Mutations in a nanobody designed against ATP phosphoribosyltransferase

The target is ATP phosphoribosyltransferase from Dikarya.

Target sequence: MSYKLIFYCPIKNTSNVLRGIFDKTTAGGIGNYTECYFKTKGVGSFKPSSEANPHIGEANKAEYVEEDKVELLTGGVDNTKKTVEVLKSVHPYEEVAYEVYRIEDF

Starting nanobody sequence: QVQLVETGGGLVQAGGSLRLSCATSGFDVGYFVTGWYRQAPGKERELVASIYDEDNIEYADSVKGRFTISRDNAKNTISLEMNSLKPDDTAVYYCNIEKNRGGLGDNWGQGTQVTVSS

Co-folded model of the target and the binder:
């Protein structure tokens, strides 16, 4: 059973995050191909709370950052859990935006 | 916890060399954007060199050709080799890792003093 992992990170960090995922997991496998992913450049938005102590922008003001939306396939539950753990360990943010979707096997 | 400790500073004559080291813990240095910054008295902290990834390294114009940034993933260290030092290089040097919301975070060490005499 396969899953799709989607995560977001600043564009300058994407290669490092992917390198960490591929060095430590088997995520991104499609047949005989490894390290497969797709990314789309976009703009992320966040508003720091008054407790965030932001290093960019101001508390309670929306901030905009150029980000990649990165998509790749993962294997079973354990492979997916491991991949998410690795993602968090190499991602520049302490709170990582990501989603996991189950893929039907037609 | 992320921790950063700079060492290797000192007093050196103009034209001399120094090698700075940044010991890091709490993360695998090879997966993060890292760099060296410096701050002279009465001035703002400025970028000296950054490693974005293995193939993407950036230097400030004032140090290009004289300084070399590197990292050793096995030792979890970031280094700055400084050659042909000038009095204008006198500053406290800090390493930093981009691990926090919005890039440069609160991951600064105490720095190491570099003093270049004429």
């Amino acid at each position: 059973m396969s899953y799709k992992l989607i995560f977001y990170c600043p564009i300058k960090n994407t290669s490092n995050v992917l390198r960490g995922i591929f060095d430590k997991t088997t995520a991104g496998g499609i047949g005989n191909y490894t390290e497969c992913y797709f990314k789309t450049k976009g703009v992320g938005s966040f508003k720091p709370s008054s407790e965030a102590n932001p290093h960019i922008g101001e508390a309670n003001k929306a901030e905009y950052v150029e980000e990649d939306k990165v998509e790749l396939l993962t294997g079973g539950v354990d492979n997916t859990k491991k991949t998410v753990e690795v993602l968090k360990s190499v991602h520049p943010y302490e709170e990582v935006a990501y989603e996991v979707y189950r893929i039907e096997d037609f | 916890q992320v921790q950063l400790v700079e060492t290797g500073g000192g007093l050196v004559q103009a034209g001399g060399s120094l090698r700075l080291s940044c010991a890091t813990s709490g993360f695998d240095v090879g997966y993060f954007v890292t760099g060296w910054y410096r701050q002279a008295p009465g001035k703002e902290r400025e970028l000296v060199a950054s490693i974005y990834d293995e193939d993407n390294i950036e230097y400030a114009d004032s140090v290009k050709g004289r300084f070399t940034i590197s990292r050793d993933n096995a030792k979890n260290t970031i280094s700055l080799e400084m050659n042909s030092l000038k009095p204008d290089d006198t500053a406290v040097y800090y390493c930093n890792i981009e691990k926090n919301r919005g890039g440069l975070g609160d991951n600064w060490g105490q720095g190491t003093q570099v003093t270049v005499s004429s």

All structures and outcomes described here are computed predictions and have not been tested experimentally.

1. R101→I changes a binder CDR3 arginine that only grazes target H55, Y93 and E95. Introducing it increases the predicted affinity, and this variant becomes the reference, the best design so far and the basis for further mutations. I101 rests against target H55, P92 and Y93 and forms backbone-to-backbone hydrogen bonds with P92 and E94. A shorter, uncharged side chain may let CDR3 settle more easily against these target loops.

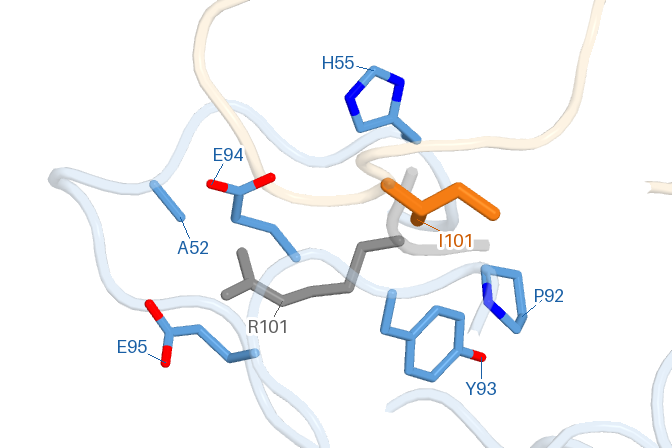
R101→I is shown with target H55, P92, Y93, E94 and E95, with the old side chain in gray, the new one in orange and target residues in blue. Each close-up shows one of several predicted models, with close polar atoms joined by dashes; the text follows the consensus of the predictions, so the two can differ.

2. Y31→R + F32→D replaces two aromatic residues in CDR1. Binder Y31 lies against target R19, G20, K24 and V90 and hydrogen-bonds to D23, while binder F32 also contacts V90. When the pair is introduced, the modelled complex is far weaker, and the reference stands. The variant has no reliable binding pose. Exchanging rings for charges probably costs nonpolar packing, and the arginine may be repelled by target R19 and K24.

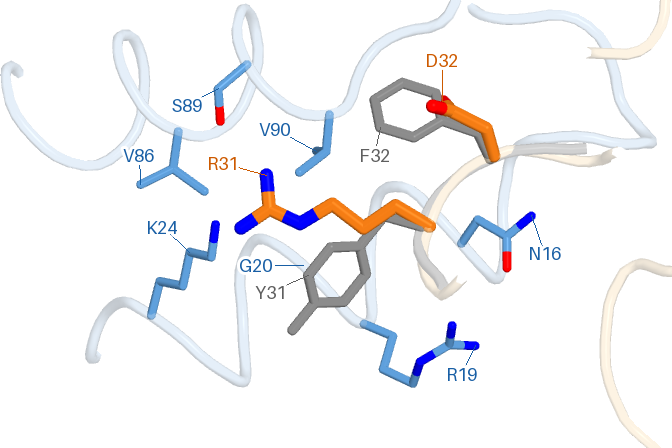
Y31→R + F32→D is overlaid on the reference pose near target R19, G20, K24 and V90.

3. D53→N + G103→S alters a CDR2 aspartate that hydrogen-bonds to target S15 and a CDR3 glycine that brushes target E94. After these mutations, the predicted affinity is much lower, and neither is kept. The binder cannot be placed with confidence. Either the loss of the aspartate's charge or the loss of the glycine's backbone freedom could be responsible.

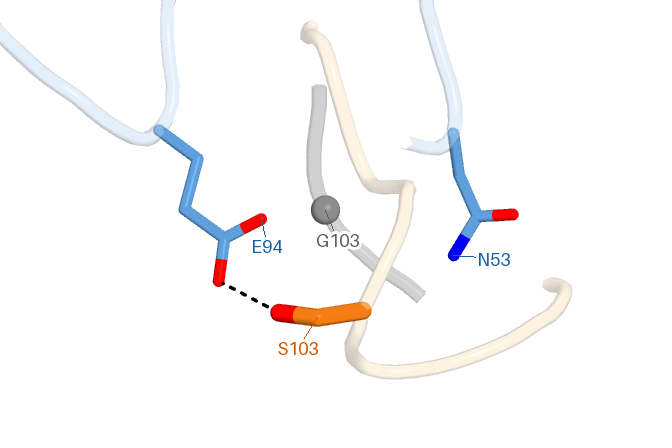
G103→S is shown with target N53 and E94.

4. G30→N + Y31→F changes binder G30, which makes a backbone hydrogen bond with target R19, and removes the tyrosine hydroxyl from the residue bonded to target D23. Introducing both greatly decreases the computed affinity, so the reference is retained. No dependable pose emerges. The bond to D23 may be important, or position 30 may need glycine's flexibility, but the two effects are not separated.

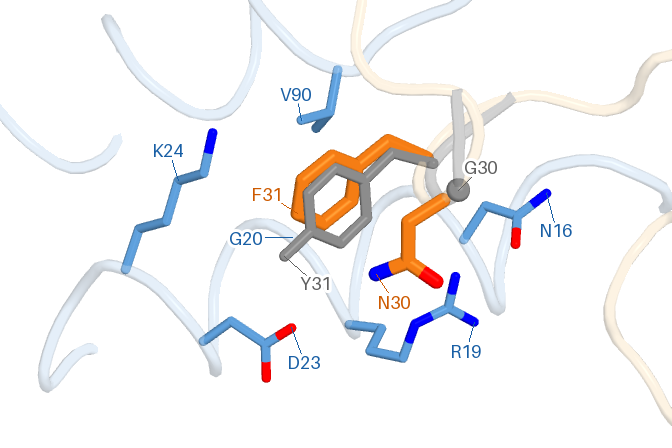
G30→N + Y31→F is overlaid on the reference pose near target R19, D23, K24 and V90.

5. D53→G + G105→R removes the binder side chain that bonds to target S15 and adds an arginine at a CDR3 position with no persistent target contact. When these are introduced, the complex is predicted to be far weaker, and both are dropped. The pose is uncertain. As in trial 3, loss of D53 is a plausible cause, although a CDR3 glycine again changes with it.

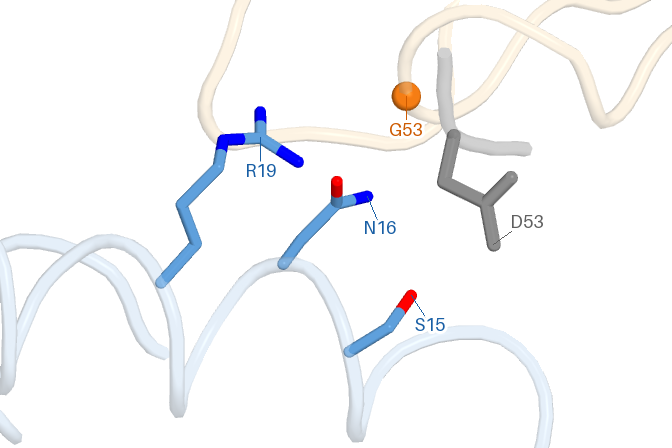
D53→G is overlaid on the reference pose near target S15, N16 and R19.

6. Y31→L + I101→L places leucine at two binder sites, one contacting target R19, G20, D23, K24 and V90, the other H55, P92, Y93 and E94. After the exchange, the expected affinity is much lower, and the reference is unchanged. No trustworthy contacts can be assigned. Leucine lacks both the ring and the hydroxyl of Y31, which seems the likelier cause, though altered branching at position 101 may contribute.

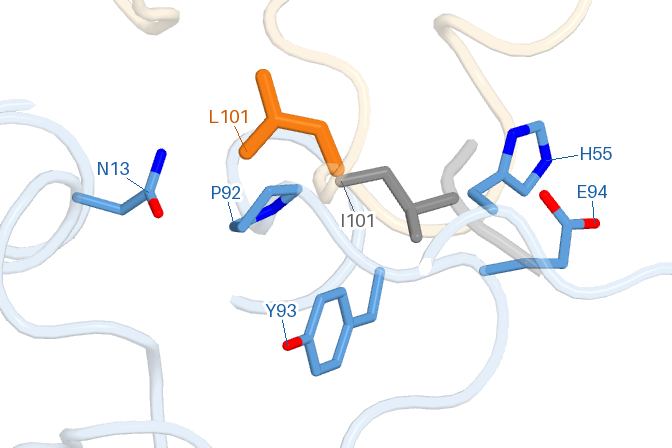
I101→L is overlaid on the reference pose near target H55, P92, Y93 and E94.

7. F32→N substitutes a small polar amide for the binder ring that leans on target V90. Introducing it sharply decreases the predicted affinity, and F32 is kept. The variant finds no well-defined pose. This single mutation shows that position 32 matters in itself, probably because valine's hydrocarbon surface needs a nonpolar partner.

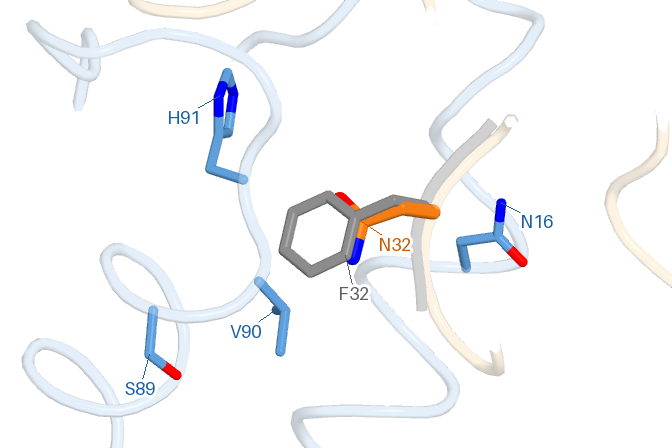
F32→N is overlaid on the reference pose near target N16, S89, V90 and H91.

8. Y31→W enlarges the binder ring that sits among target R19, G20, K24 and V90 and bonds to D23. When it is introduced, the modelled complex is far weaker, and tyrosine stays. The binder's placement becomes unreliable. Aromatic character alone appears insufficient: the indole may be too broad for the space over target G20, and it has no hydroxyl to offer D23.

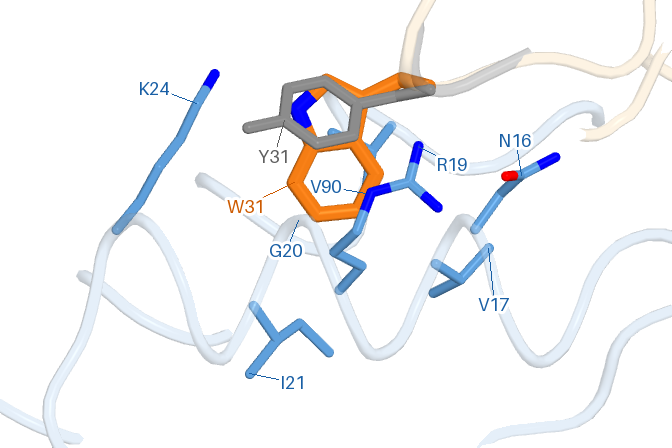
Y31→W is overlaid on the reference pose near target R19, G20, K24 and V90.

9. V33→I + Y52→V changes binder V33, in marginal contact with target K12, N13 and N16, and binder Y52, which lies against K12 and makes a backbone hydrogen bond with N16. After these mutations, the predicted affinity is higher, and both enter the reference. I33 now packs against K12, while V52 gives up that contact but keeps the bond to N16. Isoleucine's extra carbon may take over the tyrosine's role along the lysine chain, though neither mutation is tested alone.

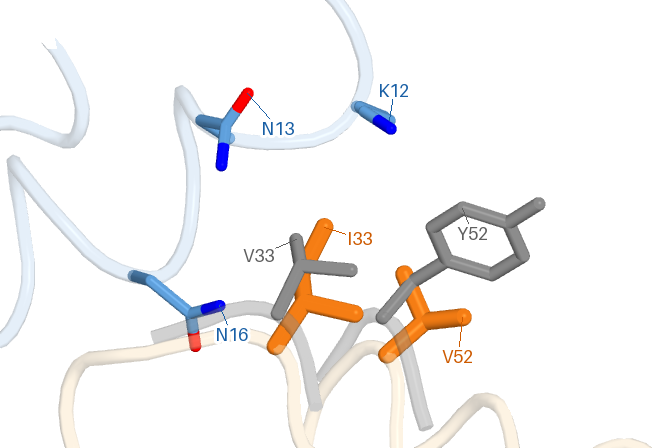
V33→I + Y52→V is shown with target K12, N13 and N16.

10. D28→E + E98→K alters two salt bridges, from binder D28 to target K24 and from binder E98 to target K12. Introducing the pair greatly decreases the computed affinity, and it is discarded. There is no credible pose to inspect. Placing a lysine opposite K12 should turn attraction into repulsion, which is probably more disruptive than lengthening the acid at position 28.

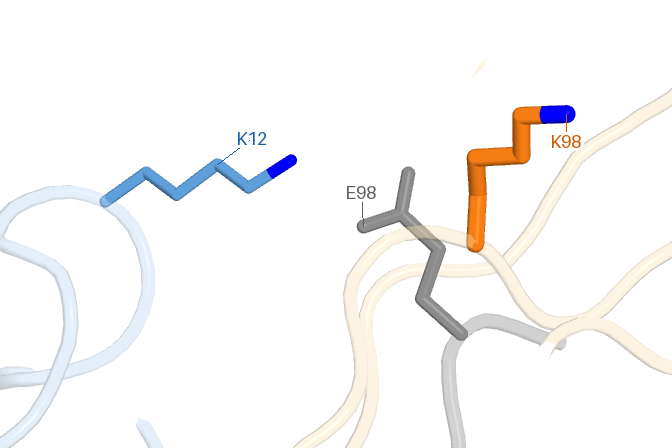
E98→K is overlaid on the reference pose near target K12.

11. F32→E puts a carboxylate where the binder's phenyl ring meets target V90. When it is introduced, the complex is predicted to be much weaker, and the reference holds. The pose is poorly determined. In keeping with trial 7, nonpolar packing is probably lost, and burying a charge against valine would add a desolvation cost.

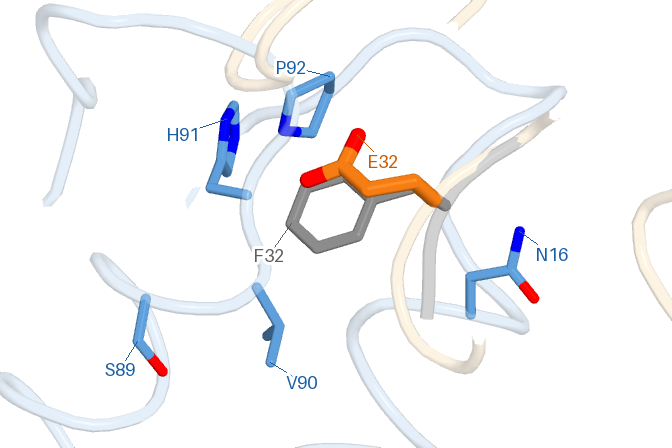
F32→E is overlaid on the reference pose near target S89, V90, H91 and P92.

12. D28→Q neutralizes the CDR1 residue that forms a salt bridge with target K24. After this mutation, the predicted affinity is about the same, and the reference keeps D28. Q28 hydrogen-bonds to K24, and binder I101 gains a contact with target I56. A neutral polar partner seems adequate for K24, although the added contact could mask a small loss.

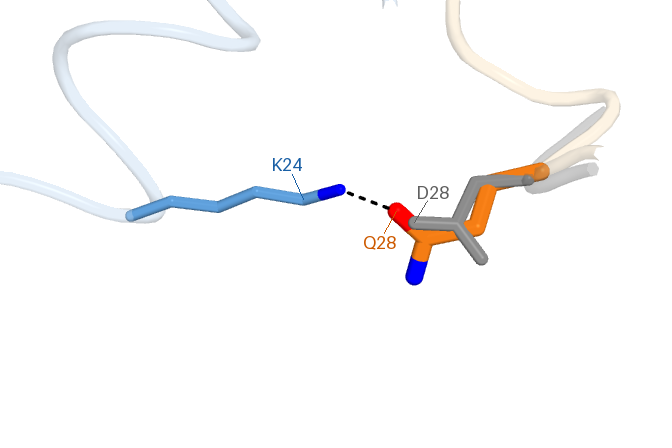
D28→Q is shown with target K24.

13. L104→R replaces a CDR3 leucine that rests on target N53. Introducing it increases the modelled affinity, and it is carried forward. R104 makes no lasting contact with the target in this structure, so the contacts do not explain the gain.

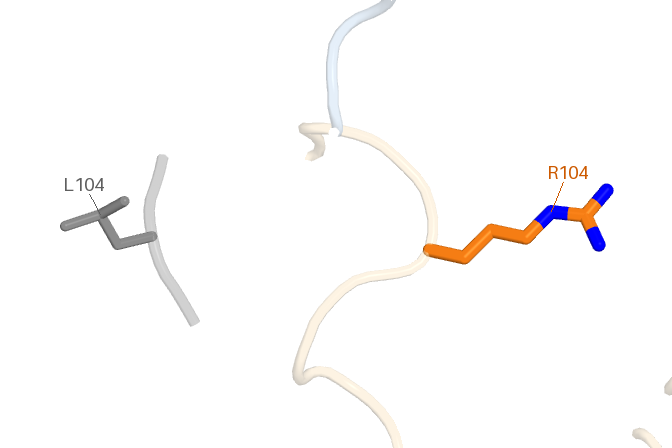
L104→R is shown with the previous binder overlaid on the new pose and no target residue near enough to draw.

14. N100→D + I101→T changes two CDR3 residues that each make a backbone-to-backbone hydrogen bond with target P92; I101 also lies against P92 and Y93. When both are introduced, the predicted complex is tighter, and the variant becomes the reference. D100 keeps the bond to P92 and contacts Y93, despite lying near the like charge of target E94, while T101 only grazes E94. These contacts do not readily account for the gain, but they suggest that hydrophobic packing by position 101 is dispensable.

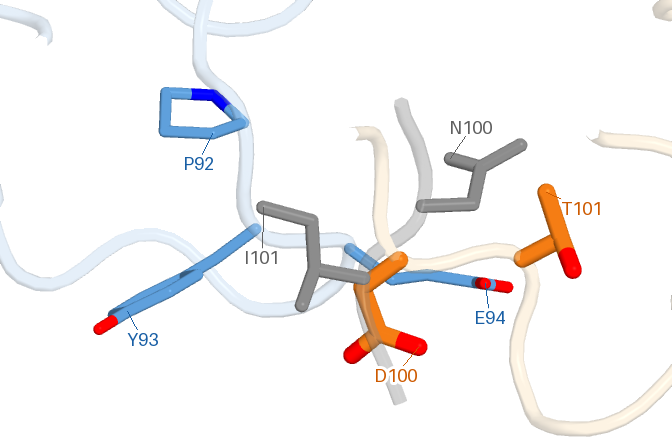
N100→D + I101→T is shown with target P92, Y93 and E94, with the previous binder overlaid on the new pose.

15. F32→L + E98→R changes the binder ring on target V90 and the binder acid paired with target K12. After these mutations, the expected affinity is far lower, and neither is adopted. No convincing pose is found. Charge reversal opposite K12 is a likely cause, as in trial 10, so whether leucine alone could serve at position 32 remains open.

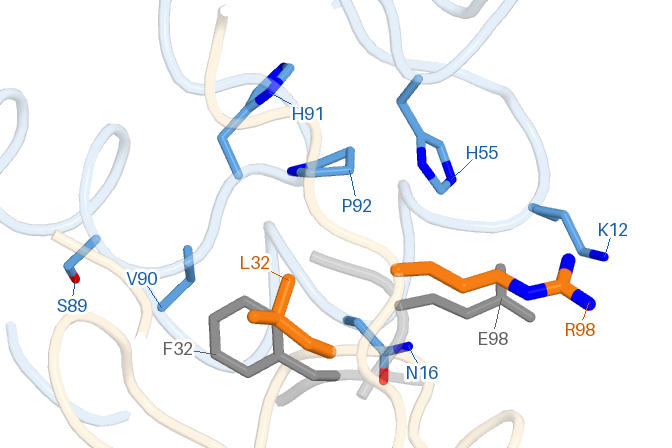
F32→L + E98→R is shown with target K12, N16, V90 and H91.

16. Y31→S + F32→Y shrinks the binder residue that contacts target R19, G20, D23, K24 and V90, and adds a hydroxyl to the neighboring ring on V90. Introducing the pair greatly decreases the predicted affinity, and the reference remains. The binding geometry is unresolved. Serine is probably too short to reproduce tyrosine's packing or reach D23, and the separate effect of F32→Y is unknown.

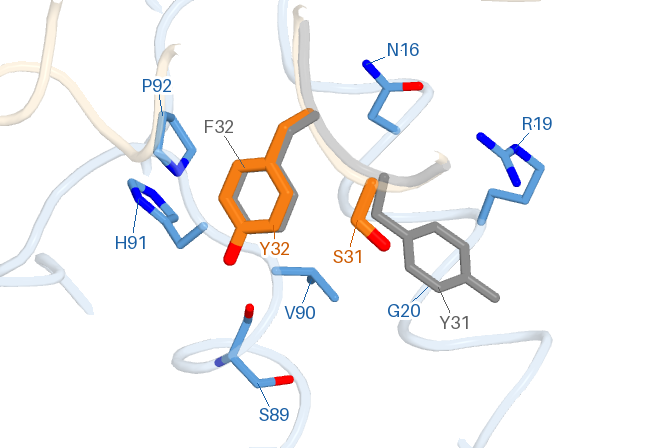
Y31→S + F32→Y is overlaid on the reference pose near target R19, G20, S89 and V90.

The best design overall is that of trial 14, which differs from the start by V33→I + Y52→V + N100→D + R101→T + L104→R. It is predicted to bind far better than the starting nanobody, and its interface is modelled with confidence.

Final sequence: QVQLVETGGGLVQAGGSLRLSCATSGFDVGYFITGWYRQAPGKERELVASIVDEDNIEYADSVKGRFTISRDNAKNTISLEMNSLKPDDTAVYYCNIEKDTGGRGDNWGQGTQVTVSS

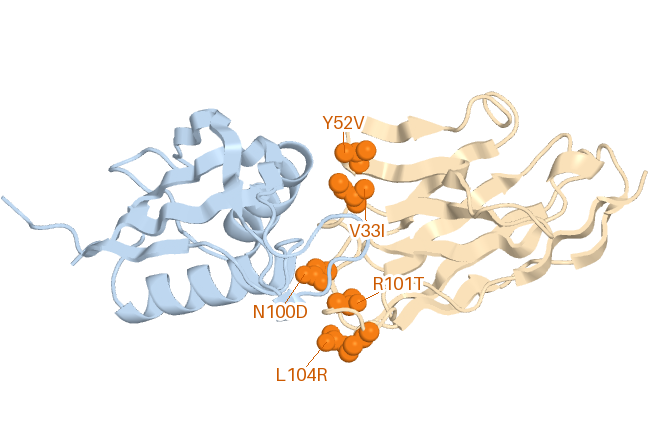
The whole final complex is shown with the target in pale blue, the binder in pale orange and the side chains that differ from the start as orange spheres.

The predictions favor a binder that holds the target's helical surface through CDR1. The clearest preferences are tyrosine at binder position 31, packed among target R19, G20, K24 and V90 and hydrogen-bonded to D23, and phenylalanine at position 32 against V90. Target K12 is best served by nonpolar contact from binder I33 and a salt bridge from binder E98. Binder G30, V52 and D53 add hydrogen bonds to target R19, N16 and S15, respectively. Support for these five supporting residues comes only from paired mutations. Opposite target K24, position 28 accepts either aspartate or glutamine.

Binder positions 100, 101 and 104 are more adaptable. The favored combination is D100, T101 and R104, which preserves a backbone hydrogen bond to target P92 and, in the final model, includes a salt bridge from R104 to target E94. Some like-charge neighbors are tolerated, namely binder D100 near target E94 and framework R71 near target R19. The predictions argue against replacing Y31, even with another aromatic residue, and against a small polar or acidic side chain at position 32. With less certainty, they also disfavor a positive charge at position 98 and the loss of D53 or the glycines at positions 30, 103 and 105.